# Editing a nanobody against a DUF4375 domain-containing protein

Target, a DUF4375 domain-containing protein from Paenibacillus: MLTKIKEEELMYDNIAWICIMPFILKIQGKSMETKFDLYWKLNDGQRGLYMFYSYHNHTKSIFEFFWFAFYFMSEVRSWIGLKNGMSFFNEPEIINIYEELETLIESKYKSVDGTWLKASPSDIEKDKELFVSVNKLYIRYNTQVPHTIKEMNSYIRNHKEEFIEFE

Starting nanobody, numbered sequentially: QVQLVESGGGLVQAGDSLRLSCAASGRTFDLIVMGWFRQAPGKERERVASILVNGGRTDYADSVKGRFTISRDNAKRTLYLQMNTLKPEDTAVYYCAAIDSQYRTYWGQGTQVTVSS

Every structure and outcome here comes from computational prediction, and none has been confirmed by experiment.

## Round 1: V33L

Problem: Does V33L compromise predicted binding relative to the starting design?

Solution: Yes, severely. Val33 in CDR1 rests against target Phe36 and Trp40, but with leucine the nanobody cannot be placed reliably. Both residues are hydrophobic, so shape is the likely cause: leucine branches farther from the backbone. Val33 stays.

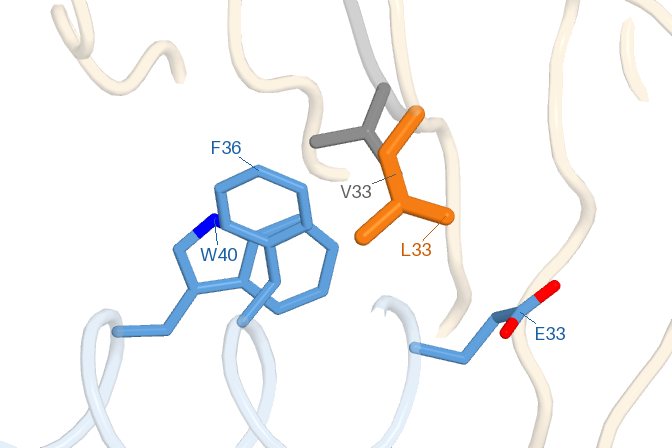
V33L beside target Glu33, Phe36 and Trp40, with the old side chain gray, the new one orange and target residues blue. Dashes in these pictures mark polar contacts in a single prediction; some don't hold up in repeat predictions, and the text doesn't count them.

## Round 2: S101D and Y103W

Problem: Verdict on S101D with Y103W?

Solution: Beneficial, by prediction, and both join the running best. In CDR3, Trp103 keeps tyrosine's packing against target Phe36, Tyr39 and Ser78, adds Met51, and trades a hydrogen bond to the target's Val76 backbone for one to Arg77's. Asp101, like serine, only grazes target Ile80. The larger ring plausibly fills more space, though neither edit is tested alone.

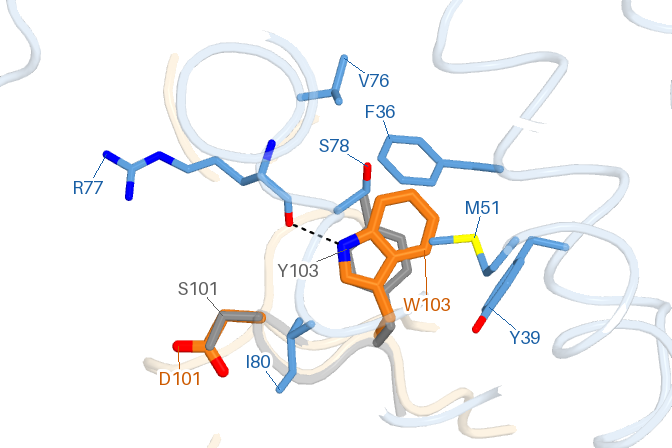
Y103W and S101D with target Phe36, Tyr39, Met51, Val76, Arg77, Ser78 and Ile80.

## Round 3: I99V and Y106S

Problem: Give me a call on I99V with Y106S: keep, cut, or indifferent?

Solution: Cut; predicted binding worsens. Val99 in CDR3 still meets target Phe36 and Trp40, while Ser106 loses tyrosine's faint contact with Trp40. Framework hydrogen bonds to target Trp40 and Lys41 also disappear. Both edits remove hydrophobic surface, and either could be responsible.

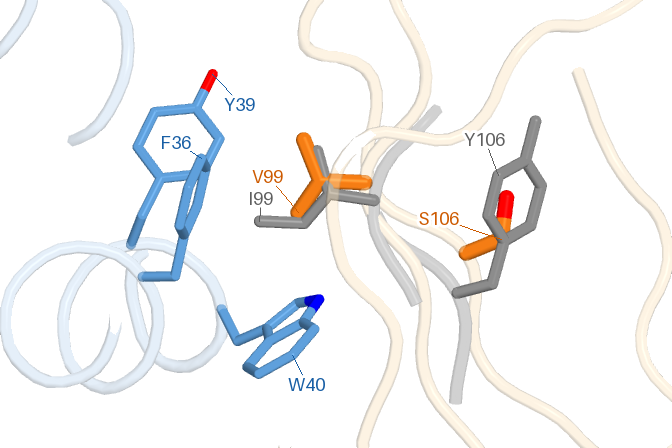
I99V and Y106S with target Phe36, Tyr39 and Trp40.

## Round 4: R104Q

Problem: What happens to binding if we go with R104Q?

Solution: It is predicted to improve, and the edit carries forward. Arg104 in CDR3 has no stable partner, and glutamine merely brushes target Asn84. Shedding an unpaired charge may help, but the contacts do not explain the gain.

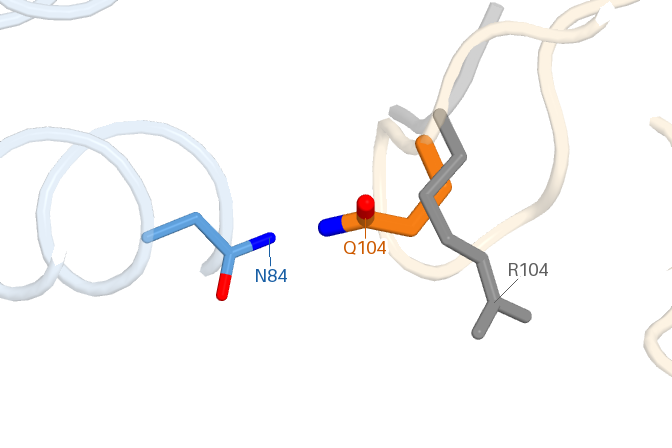
R104Q with target Asn84.

## Round 5: Q102L and W103L

Problem: Up, down, or flat: how does Q102L with W103L affect binding?

Solution: Far down in the prediction, so both are dropped. Beforehand, the backbone of binder Gln102 hydrogen-bonds to target Asn84, and Trp103 lies among target residues including Phe36, Tyr39 and Met51. Afterward, no dependable complex emerges. Leucine probably cannot replace the broad indole ring, although Q102L may share the blame.

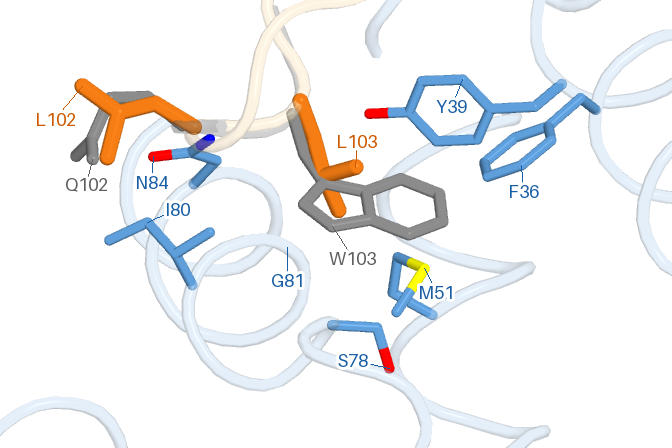
W103L and Q102L with target Phe36, Tyr39, Met51 and Asn84.

## Round 6: V33I and T105L

Problem: Do V33I and T105L compromise binding relative to the running best?

Solution: No, they bring a large predicted improvement, and both are kept. Ile33 holds valine's contacts with target Phe36 and Trp40 while adding a carbon. Leu105 in CDR3 still packs against target Tyr39 and Arg47, but gives up threonine's contact with Trp40 and hydrogen bond to that arginine.

The nanobody also shifts: its Asp59 gains a salt bridge to target Lys41, and its Arg57 loses one to target Glu33. This round alone cannot divide the credit.

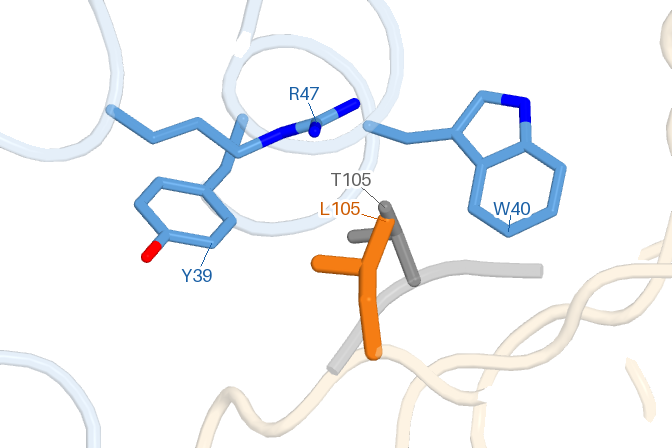
T105L with target Tyr39, Trp40 and Arg47.

## Round 7: I33V

Problem: Verdict on I33V?

Solution: Strongly detrimental to predicted binding, so Ile33 stays. Valine touches the same target residues, Phe36 and Trp40, yet this lone reversal shows that isoleucine matters when Leu105 is present. Together with round 1, it suggests that the site prefers branching next to the backbone, and that isoleucine fills it more completely.

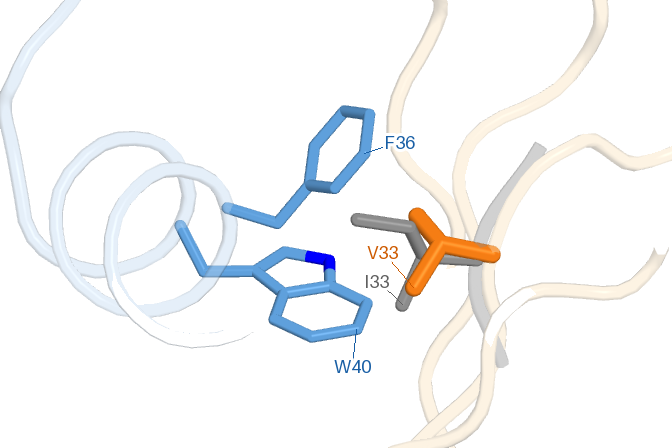
I33V with target Phe36 and Trp40, the old binder laid onto the new pose.

## Round 8: L52F

Problem: Keep, cut, or indifferent on L52F?

Solution: Keep; modelled binding improves, giving a new running best. Leu52 in CDR2 contacts target Glu33, whereas phenylalanine reaches Asp37 too, probably by covering more of the helix with its flat ring. Elsewhere, binder Gln104 gains a hydrogen bond to target Asn84.

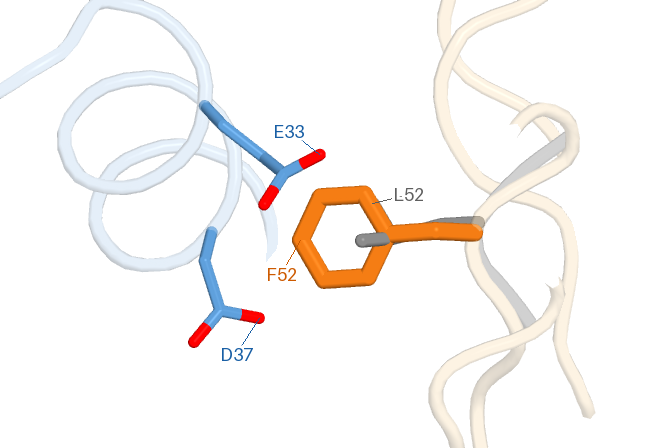
L52F with target Glu33 and Asp37.

## Round 9: I99F

Problem: What happens to binding with I99F?

Solution: It is expected to weaken, so Ile99 stays. Both side chains meet target Phe36, Tyr39 and Trp40, leaving no lost partner at this position to explain the result. A rigid ring may fit less comfortably among those aromatics.

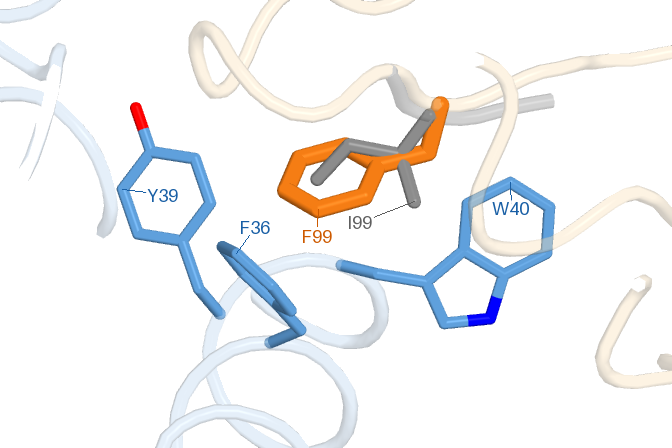
I99F with target Phe36, Tyr39 and Trp40.

## Round 10: A98P and I99E

Problem: Up, down, or flat: where do A98P and I99E take binding?

Solution: Sharply down, as computed, and neither is kept. Binder Ala98 skims target Trp40 and Ile99 sits against the target's aromatic cluster, but the variant has no trustworthy placement. Glutamate would put a charge on a hydrophobic surface, and proline could distort the start of CDR3. Either might suffice.

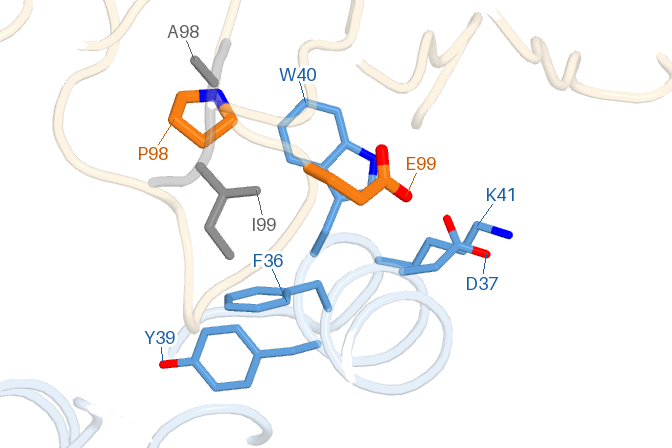
I99E and A98P laid onto the earlier design's pose, with target Phe36, Asp37, Tyr39, Trp40 and Lys41.

## Round 11: I32F and S50R

Problem: Do I32F and S50R compromise binding relative to the running best?

Solution: Yes, the predicted loss is large, and both are discarded. Phe32 in CDR1 keeps target Phe36 and adds Glu33. In CDR2, Arg50 exchanges serine's contact with target Trp40 for a salt bridge to Asp37, but brings positive charge near target Lys41, which loses its bridge to binder Asp59. That disruption is a plausible cause, though I32F cannot be cleared.

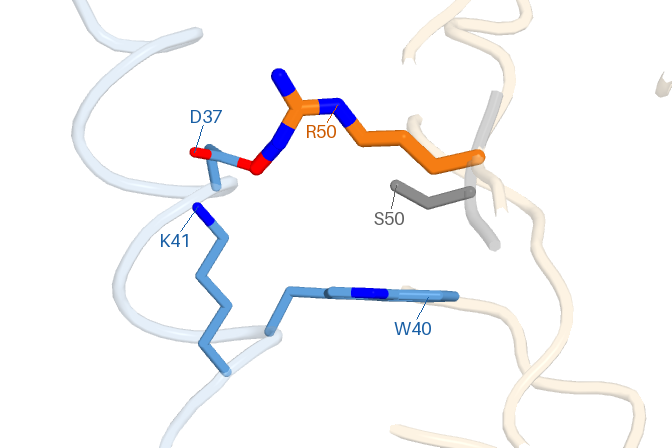
S50R with target Asp37, Trp40 and Lys41.

## Round 12: D101T

Problem: Verdict on D101T?

Solution: Neutral in the prediction, so Asp101 remains. Its salt bridge to target Arg77 becomes a hydrogen bond from threonine. A neutral polar partner apparently serves about as well as a charged one.

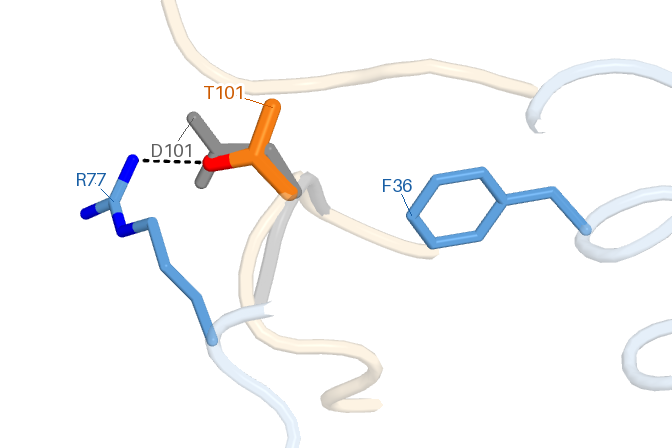
D101T with target Phe36 and Arg77.

## Round 13: S50I

Problem: Your call on S50I: keep, cut, or indifferent?

Solution: Cut; predicted binding worsens greatly. Isoleucine still contacts target Trp40, and binder Arg47 gains a salt bridge to target Asp37, but binder Asp59 again loses target Lys41. Since arginine and isoleucine both accompany this loss, bulk at position 50 may matter more than charge.

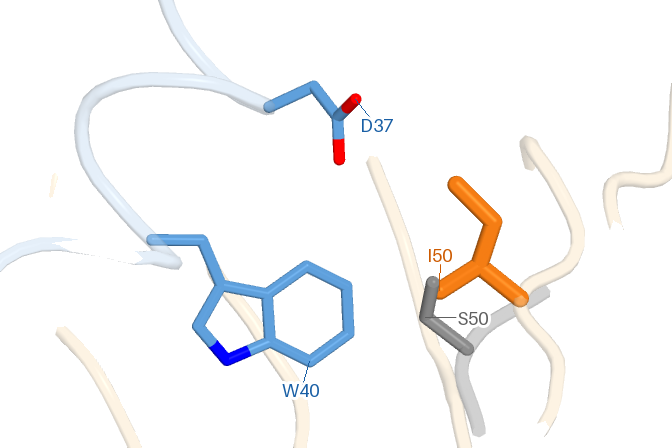
S50I with target Asp37 and Trp40.

## Round 14: I32V

Problem: What happens to binding if we go with I32V?

Solution: Nothing really; the prediction is roughly unchanged, and Ile32 stays. Valine preserves the contact with target Phe36, so the extra carbon that matters at binder position 33 seems dispensable next door.

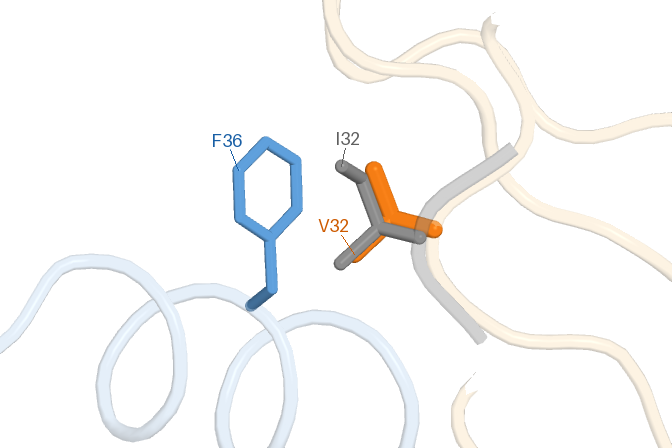
I32V with target Phe36.

## Round 15: I32V and D100L

Problem: Up, down, or flat: how does I32V with D100L affect binding?

Solution: Down, by prediction, and the pair is dropped. I32V alone is neutral, which points to D100L in CDR3. Aspartate and leucine both only graze target Phe36, so the added hydrophobic surface probably finds little to cover. Binder Gln104 also loses its hydrogen bond to target Asn84.

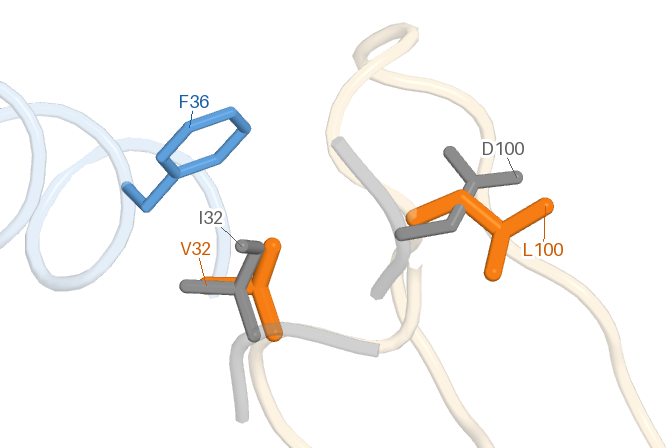
I32V and D100L with target Phe36.

## Round 16: D59G and W103A

Problem: Do D59G and W103A compromise binding relative to the running best?

Solution: Yes, modelled binding falls steeply, and neither is kept. Gly59 in CDR2 forfeits the salt bridge to target Lys41, while also removing a negative charge near target Asp37. Trp103 spans target Met32, Lys35, Phe36, Tyr39, Met51, Val76 and Ser78; alanine retains only Tyr39, and the nanobody shifts. Lost ring packing likely hurts, but the two edits cannot be separated.

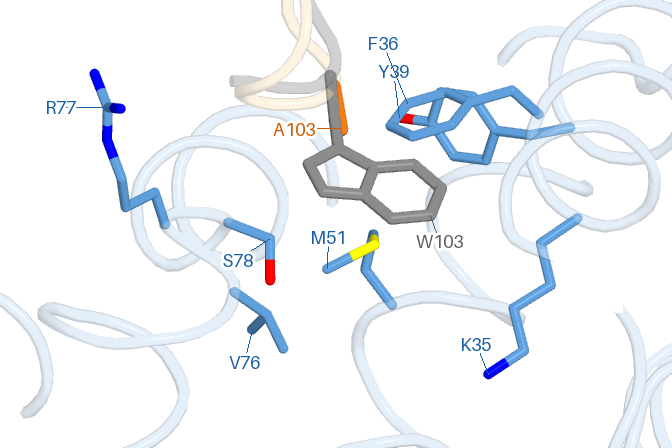
W103A with target Lys35, Phe36, Tyr39, Met51, Val76, Arg77 and Ser78.

## V33I, L52F, S101D, Y103W, R104Q and T105L together

The overall best is the design from round 8, which has a confidently modelled interface and is predicted to bind far better than the start.

Final sequence: QVQLVESGGGLVQAGDSLRLSCAASGRTFDLIIMGWFRQAPGKERERVASIFVNGGRTDYADSVKGRFTISRDNAKRTLYLQMNTLKPEDTAVYYCAAIDDQWQLYWGQGTQVTVSS

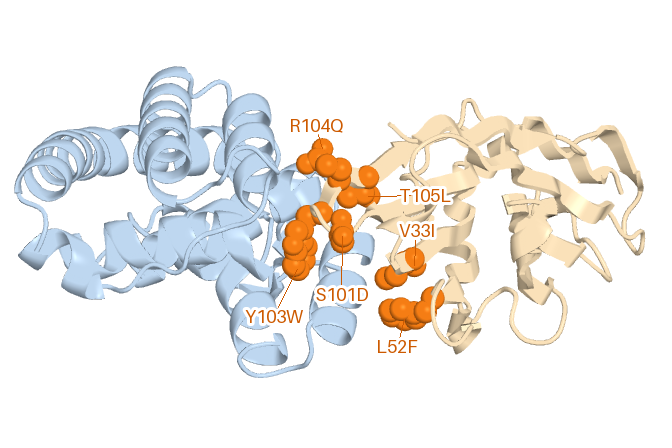
The whole final complex, with the target pale blue, the binder pale orange and side chains that differ from the start as orange spheres.

The predictions favor closely fitted hydrophobic side chains around target Phe36, Tyr39 and Trp40. On the binder, that means isoleucine at 33 and 99 and a large aromatic, apparently best as tryptophan, at 103, although that position only ever changes alongside another. Leu105 is compatible with this arrangement, but its own benefit is unproven.

Around this core, they favor phenylalanine at binder position 52, glutamine at 104, aspartate at 100, and a small serine at 50 that leaves Asp59 paired with target Lys41. Position 32 accepts isoleucine or valine, and 101 accepts aspartate or threonine.

They disfavor leucine or valine at 33, bulk at 50, phenylalanine at 99 and leucine at 100. Paired edits also caution against shrinking residue 103, or combining proline at 98 with a charge at 99, beside the target's aromatic cluster.